# Side-chain swaps in a minibinder against a Shewanella isomerase

The target was 5-carboxymethyl-2-hydroxymuconate isomerase from Shewanella.

Target sequence: MPHFIVDCSEEILVSHSVETILKYLHQVANNTKLFDESDIKVRINPFKTFLVGNKKQPFIHVFAHIMEGRTDEEKTNLSTLMVKRLSMMFPVVEYISMNIVDFNKTGYVNLVLLHAEAEQKKVITTPVGEKPETVKEGTAAVEATQVEPASTSQGSTKGTA

Starting binder: SDALLRRLERFMNRAGQELMRRVSKLDGGKPSRAQLDRLFAFLRRVRERLDALAERVLAEAPPGDRPALREAVAKMRQAIARARPISEEEFGQ

Modelled complex:
């Protein structure tokens, strides 16, 4: 699931194309062996207007979001390699940085996880023996039937403002 | 003197493009000692060419602009100097 998001001053794109920059970032991330290659996502936001130290100075920053579970050493190695590679690509850019933020597994969902949960429920709810699987702890009775039957879920709601 | 700084920056940007082209050829495997020696010889040539360009740029610059240009050149020399140990670390030297 890792996301590598580059915010930068647009002038750096004179030196290398967006495609080249993104390929090198992908390669660095993949070579760490921390991620499945197919899960690595890279993108770039070039800015026309910006200030660094109250001056218009070139900059590159990488925001990385990864699933929790890597050690501090693994994360530091990843950010160090990224910044070093960028410093070689952009020898005149003084302000190059990266941070890493963990996503908690709790609250993170994607379609793969959603599909796996659906398959897991089939296995759990499929009768194997004569267990009374309809017996639930008495917590769910509070909400089960209070629902407005007129509420329809026609659209998917992705936006949560 | 913005034009003079831009001359230095254009040189360094072209050097960075060529450096990454050479590094990309090494990424697919373990480079030979000969391949690494050619990379390091390239970095030495970049430094020599930067020093020559900097001398010309500083001679052309108004005296008031020279301290800022010297500082920019010093940072560029440091960027070149760092590329060798980064490459040695990355390629297992």
């Amino acid at each position: 699931m890792p996301h590598f998001i580059v915010d930068c001053s647009e002038e750096i794109l004179v030196s290398h194309s967006v495609e080249t920059i993104l390929k090198y970032l992908h390669q660095v991330a993949n070579n760490t062996k921390l991620f499945d290659e197919s899960d690595i996502k890279v993108r770039i936001n070039p800015f026309k207007t910006f200030l660094v130290g109250n001056k218009k100075q070139p900059f590159i920053h990488v925001f990385a979001h990864i699933m929790e579970g890597r050690t501090d050493e693994e994360k530091t190695n990843l950010s160090t390699l990224m910044v070093k590679r960028l410093s070689m690509m952009f020898p005149v850019v003084e302000y190059i940085s990266m941070n890493i933020v963990d996503f908690n597994k709790t609250g993170y969902v994607n379609l793969v996880l959603l599909h796996a949960e659906a398959e897991q429920k089939k296995v759990i709810t499929t009768p194997v023996g004569e267990k009374p699987e309809t017996v639930k702890e008495g917590t769910a009775a509070v909400e089960a039937t209070q629902v407005e039957p007129a509420s329809t879920s026609q659209g998917s709601t992705k936006g949560t403002a | 003197s913005d034009a003079l700084l831009r001359r230095l920056e254009r040189f360094m940007n072209r050097a960075g493009q060529e450096l990454m082209r050479r590094v990309s050829k090494l990424d697919g495997g373990k480079p030979s000692r000969a391949q690494l020696d050619r990379l390091f010889a390239f970095l030495r040539r970049v430094r020599e060419r930067l020093d020559a360009l900097a001398e010309r740029v500083l001679a052309e610059a108004p005296p008031g602009d020279r301290p800022a240009l010297r500082e920019a050149v010093a940072k560029m020399r440091q960027a070149i100097a760092r590329a060798r140990p980064i490459s040695e670390e990355e390629f297992g030297q």

Every structure and every effect on binding described here was predicted by computer, and none was measured.

## The ends of helices 1 and 3

Round 1 made the swap E88R in the binder's helix 3. The binder bearing it was predicted to engage the target far more tightly than the starting design. Neither side chain kept a steady contact with the target, so direct contacts do not explain the gain. Elsewhere, binder S24 settled against target Y24, binder A83 met target M88, and binder P85 formed a backbone hydrogen bond with target K84, which lost its contacts with binder I86 and E89. Reversing the charge may have altered how helix 3 sat beside that lysine. E88R was carried forward, and this design became the reference, the best so far and the basis for further swaps.

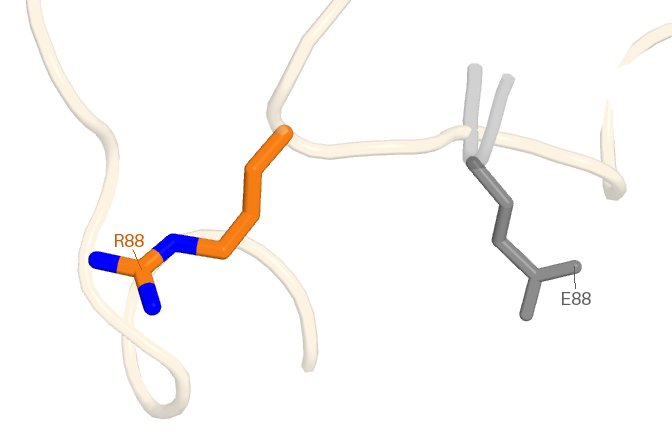
E88R, with the old binder laid onto the new pose, the old side chain gray and the new one orange; target residues, blue in close-ups, are too distant to be drawn here. The close-ups each come from a single predicted structure, whose polar contacts are dashed; the description keeps to bonds found in a majority of the models.

Round 2 combined A83L and E90P in helix 3. In predicted binding, the pair made the binder far inferior to the reference. Binder A83 had rested on target M88, while binder E90 had lain against target L81 and R85 and formed salt bridges with target K84 and R85. The variant could not be placed reliably on the target. Proline removes the charge and tends to disrupt a helix, and leucine may have crowded the methionine, so either could have been responsible.

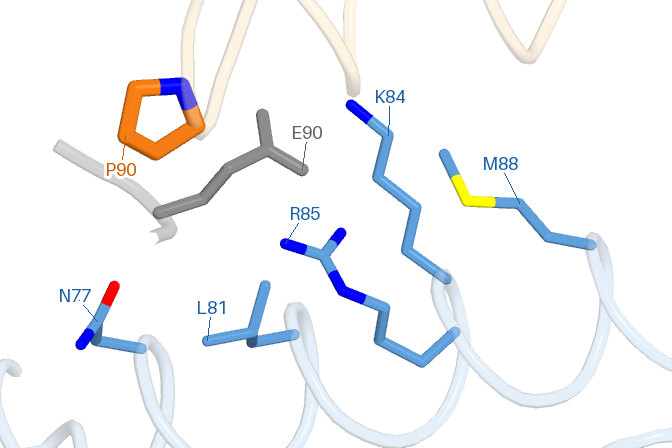
E90P, with the variant laid onto the earlier pose beside target L81, K84, R85 and M88.

Round 3 paired S24V in helix 1 with D27Q in the following loop. This variant was expected to bind much more weakly than the reference. Valine preserved serine's contact with target Y24. Binder D27, however, had touched target Q27 and formed a salt bridge with target R85, and the neutral glutamine only grazed them. The missing charge is a plausible cause, although the swaps were not separated. Helix 3 also returned to its starting contacts with target K84.

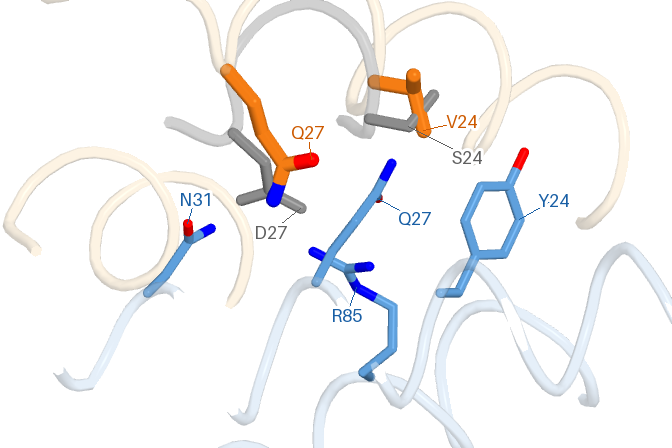
D27Q and S24V with target Y24, Q27, N31 and R85.

Round 4 introduced Q93R at the binder's C-terminus, and its computed binding outlook was strongly negative relative to the reference. The glutamine had no lasting contact with the target, and the variant had no dependable placement, so the contacts leave this result unexplained.

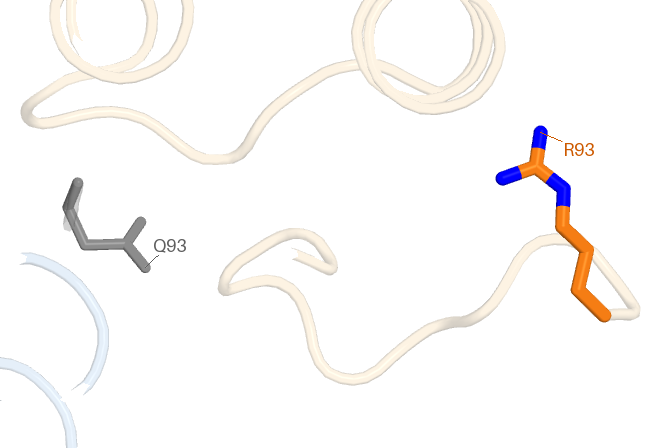
Q93R, with the variant laid onto the earlier pose and no target residue near enough to draw.

## Around target R85 and M88

Round 5 changed neighbours in helix 1 with L19F and M20I. The binder carrying them was predicted to hold the target far less tightly than the reference did. Binder L19 had leaned on target M88, and binder M20 had nestled among target Y24, R85, M88 and M89. How the variant would dock was uncertain. Both replacements are hydrophobic, which suggests a problem of shape: phenylalanine adds a rigid ring, and isoleucine lacks methionine's flexible reach.

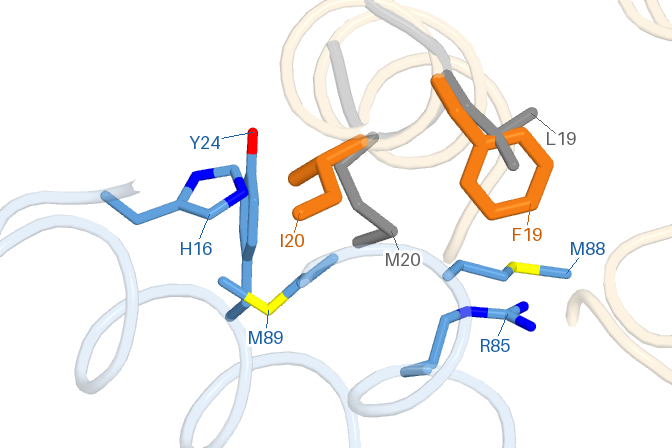
L19F and M20I, with the variant laid onto the earlier pose beside target H16, Y24, R85, M88 and M89.

Round 6 joined D27S in the loop to E90W in helix 3. For modelled binding, these swaps left the design far behind the reference. Both original side chains were acids paired with target R85, and binder E90 had also paired with target K84. No trustworthy complex emerged for the variant. Neither serine nor tryptophan is charged, so the pair probably deprived this basic patch of its partners.

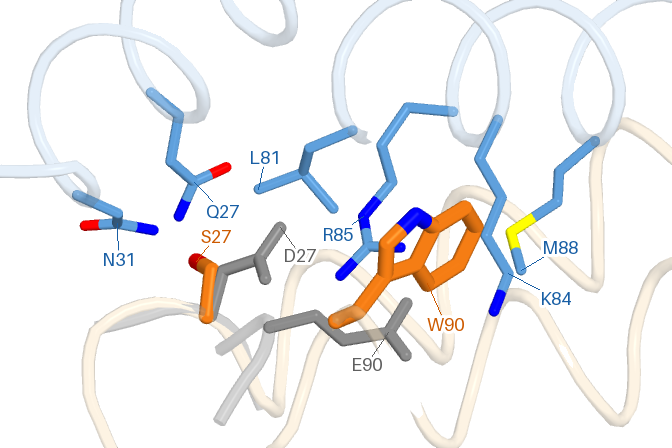
D27S and E90W, with the variant laid onto the earlier pose near target Q27, L81, K84 and R85.

## Along helix 3

Round 7 made R77Q in helix 3, and the variant was predicted to show much weaker binding than the reference. Binder R77 had no stable target contact, and with glutamine there the binder's position became uncertain. The arginine may have supported the binder's own fold, but the interface contacts give no answer.

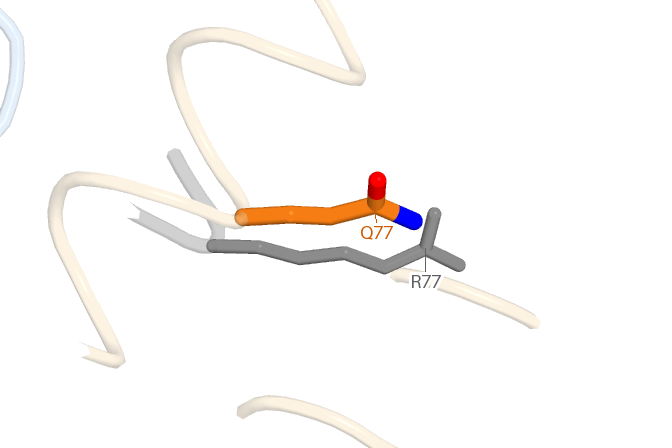
R77Q, with no target residue close enough to appear.

Round 8 changed the next residue with Q78R. Against the reference, the predicted outlook for binding was sharply unfavorable. Neither side chain engaged the target steadily, yet binder V23 lost its contact with target R85, binder D27 left target Q27, and binder P85 lost its backbone hydrogen bond to target K84. That lysine again met binder I86 and E89, as in the starting design. The effect therefore appeared to be indirect.

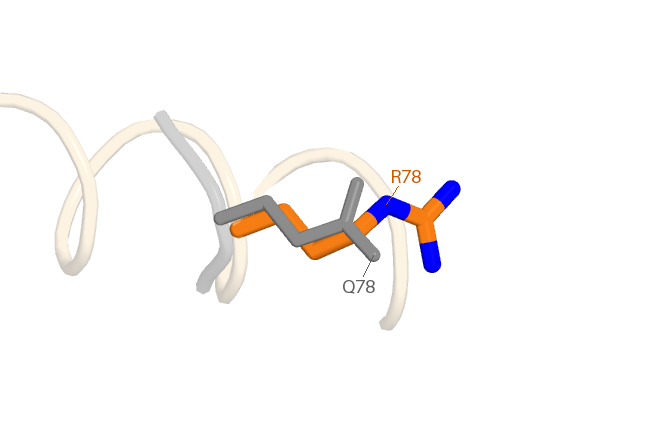
Q78R, with no target residue within drawing range.

## The surface facing target L81 to M88

Round 9 made V23I in helix 1. With this swap, the binder was modelled as engaging the target far less tightly than the reference. Valine had lain against target R85, whereas isoleucine met target M88. Packing was also lost between binder Q17 and target S15 and between binder E90 and target R85, along with binder P85's hydrogen bond. A side chain just one carbon larger may have been enough to nudge both helices.

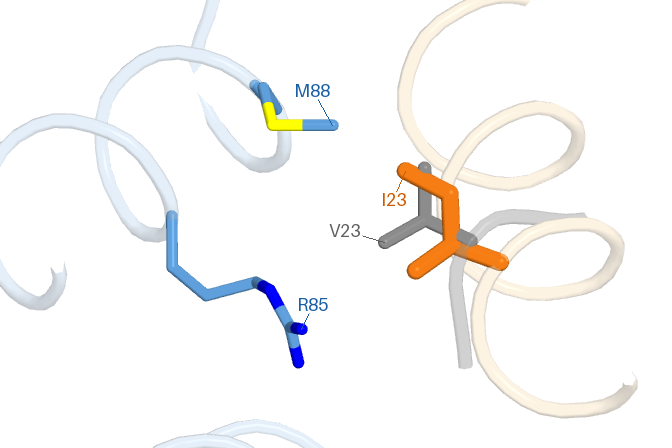
V23I with target R85 and M88.

Round 10 introduced L19M in helix 1, which made the binder far poorer than the reference in expected binding. Leucine had sat against target M88, and the methionine variant had no convincing docked position. Methionine is similar in size but unbranched and more mobile, so it may have offered the target a less well-defined surface.

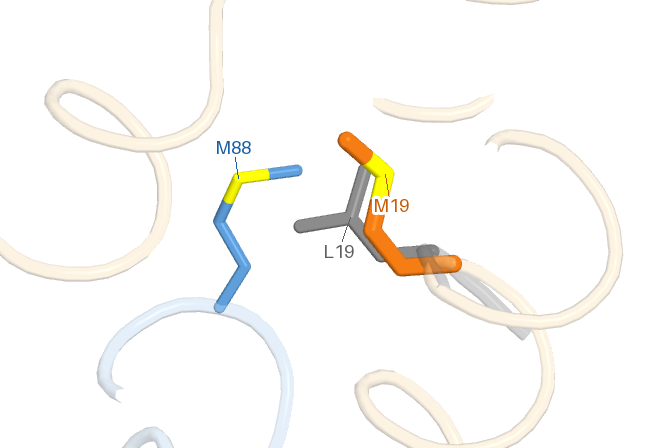
L19M with target M88.

Round 11 placed E90V in helix 3. The variant was predicted to bind far more weakly than the reference. Glutamate's salt bridges to target K84 and R85 disappeared, and valine merely brushed target L81 and R85. Binder V23, D27 and A83 also lost packing, while binder I86 and E89 returned to target K84. This lone swap suggested that position 90 needed glutamate's charge, its reach or both, consistent with the proline and tryptophan variants.

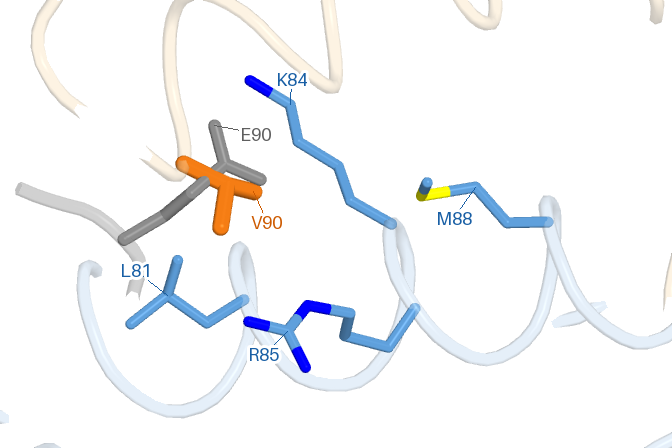
E90V with target L81, K84, R85 and M88.

Round 12 made L19I in helix 1, and its modelled binding prospects were much worse than those of the reference. Isoleucine still touched target M88, but the binder shifted. Binder M12 came away from target V92, binder Q17 traded target S15 for a backbone hydrogen bond with target Y24, and binder N13 gained contacts with target S15 and H16. Isoleucine branches closer to the backbone than leucine does. Together with the phenylalanine and methionine variants, this suggested that leucine's particular shape helped set the position of helix 1.

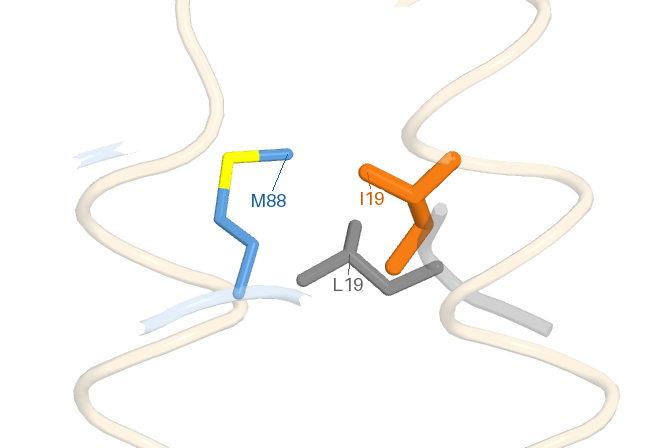
L19I with target M88.

## Helix 3, helix 1 and the adjoining loop

Round 13 combined Q78R and P85R in helix 3. The binder bearing both was predicted to engage the target more tightly than the reference did. Neither new arginine held a steady target contact, and the backbone hydrogen bond between binder P85 and target K84 was gone. Binder V23 gained target M88 and binder I86 regained target K84, while packing was lost at binder D27, A83 and E90.

Q78R alone had fared badly on the same reference, so adding P85R made the difference, though P85R was never tried by itself. Proline cannot donate a backbone hydrogen bond, and replacing it may have let helix 3 take a more suitable shape. Both swaps joined E88R in the new reference.

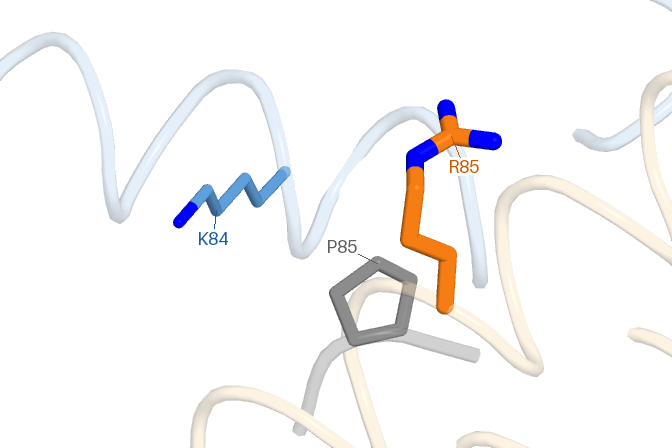
Binder swap P85R with target K84.

Round 14 paired D27L in the loop with A83F in helix 3. In computed binding, the result was far inferior to the new reference. Binder D27 had formed a salt bridge with target R85, and binder A83 had only skimmed target M88. The variant could not be positioned with any certainty. Leucine cannot pair with a charge, and phenylalanine may have been too large for the space beside the methionine, but their effects could not be told apart.

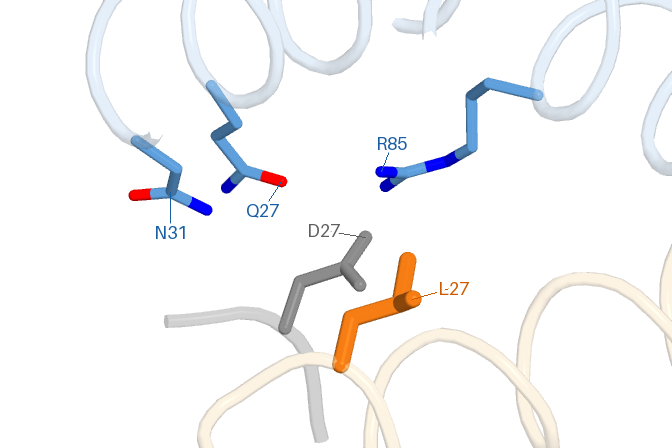
D27L with target Q27, N31 and R85.

Round 15 brought together R21V in helix 1 and A79V in helix 3. The variant was expected to show far weaker binding than the reference. Binder R21 had made a glancing contact with target Y24 that valine did not keep, while V79 rested on target P91 as alanine had. More tellingly, binder M20 moved from target R85 and M88 to target H16 and T20, and binder V23 also left target M88. Either swap might have drawn helix 1 away from that hydrophobic patch.

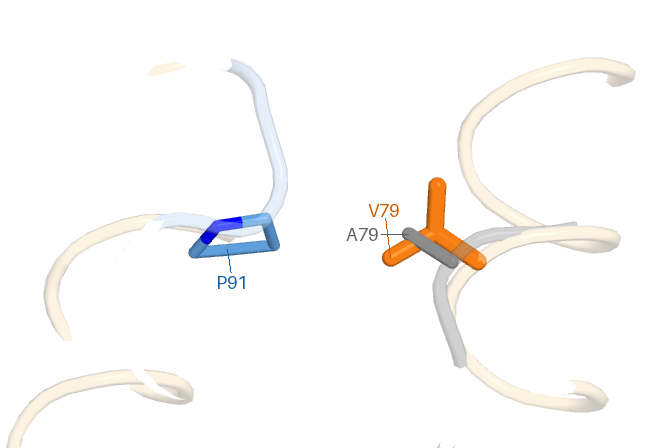
A79V with target P91.

Round 16 made D27N in the loop, and the predicted binding outlook was negative compared with the reference. The salt bridge to target R85 gave way to faint contact with target Q27 and R85. Binder V23 also lost target M88, binder S24 its backbone hydrogen bond with target Q27, and binder E90 its salt bridge with target K84. Asparagine is nearly aspartate's shape without the charge, making this the clearest sign that the charge itself mattered.

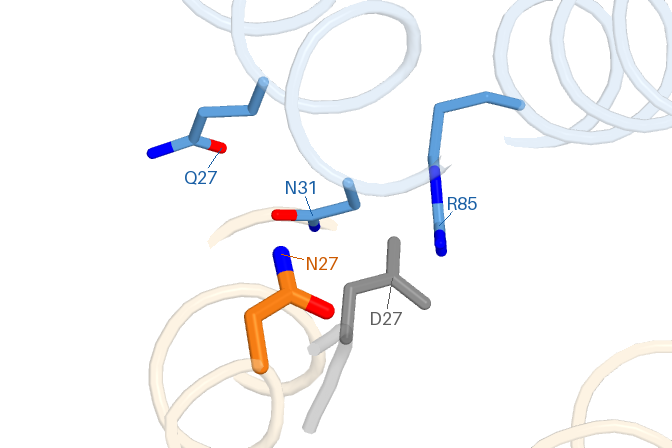
D27N with target Q27, N31 and R85.

Round 17 combined K25R in helix 1 with D27S in the loop. This binder was modelled as holding the target less tightly than the reference. Neither residue at binder position 25 had a persistent target contact. Serine replaced the salt bridge to target R85 with a hydrogen bond, and binder S24 gained a hydrogen bond to target Q27, but binder E90 lost its pairing with target K84. Neutral hydrogen bonds apparently did not make up for the charge pairs, although K25R may have contributed.

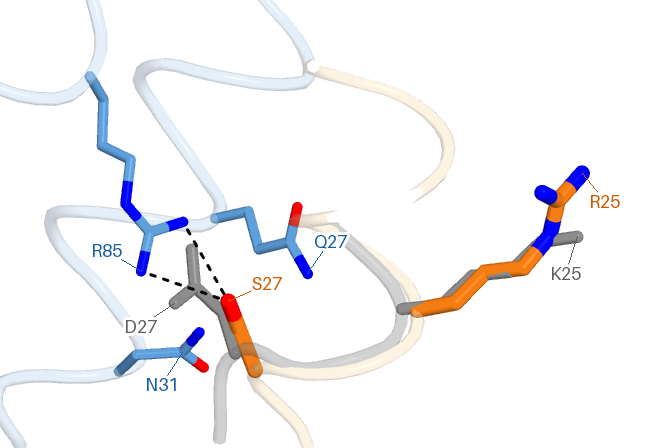
D27S and K25R with target Q27, N31 and R85.

## What this target wants from a binder

The best design overall came from round 13 and carried Q78R, P85R and E88R. It was predicted to bind far better than the starting design, and its interface was modelled with confidence.

Final binder: SDALLRRLERFMNRAGQELMRRVSKLDGGKPSRAQLDRLFAFLRRVRERLDALAERVLAEAPPGDRPALREAVAKMRRAIARARRISREEFGQ

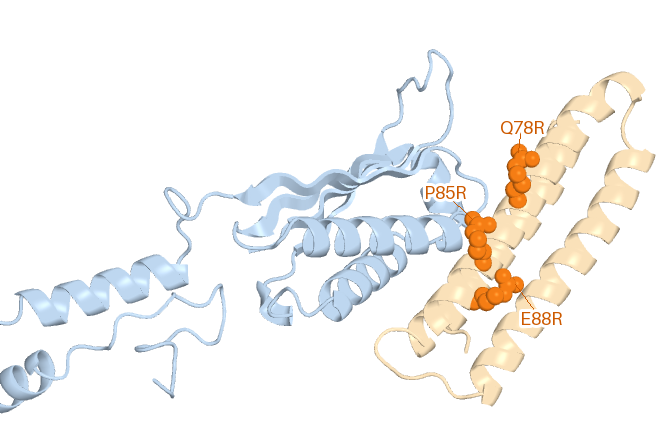
The whole final complex, with the target pale blue, the binder pale orange and the side chains from Q78R, P85R and E88R as orange spheres.

The predictions favored a closely fitted hydrophobic centre, with binder L19, M20, V23 and I86 gathered around target M88. Leucine at 19 and valine at 23 were preferred even over close relatives. Beside this centre, binder M12, M76 and A79 covered target P91 and V92, binder N13 and Q17 met target S15, and binder K75 paired with target E94. These flanking residues were never swapped singly, so their individual importance remained unknown.

The predictions also favored acids facing target K84 and R85, namely aspartate at binder position 27 and glutamate at 90. Every variant that removed either fared worse. Larger residues at binder positions 79 and 83 looked unfavorable too, though only in combined swaps.

The predicted gains came from helix 3 swaps whose new side chains had no steady target contact, but arginine was no general remedy, as Q93R and the lone Q78R showed. Overall, the predictions favored keeping both acids, avoiding changes of bulk or branching around target M88, and judging each swap outside the contact surface by how it seated the rest of the binder.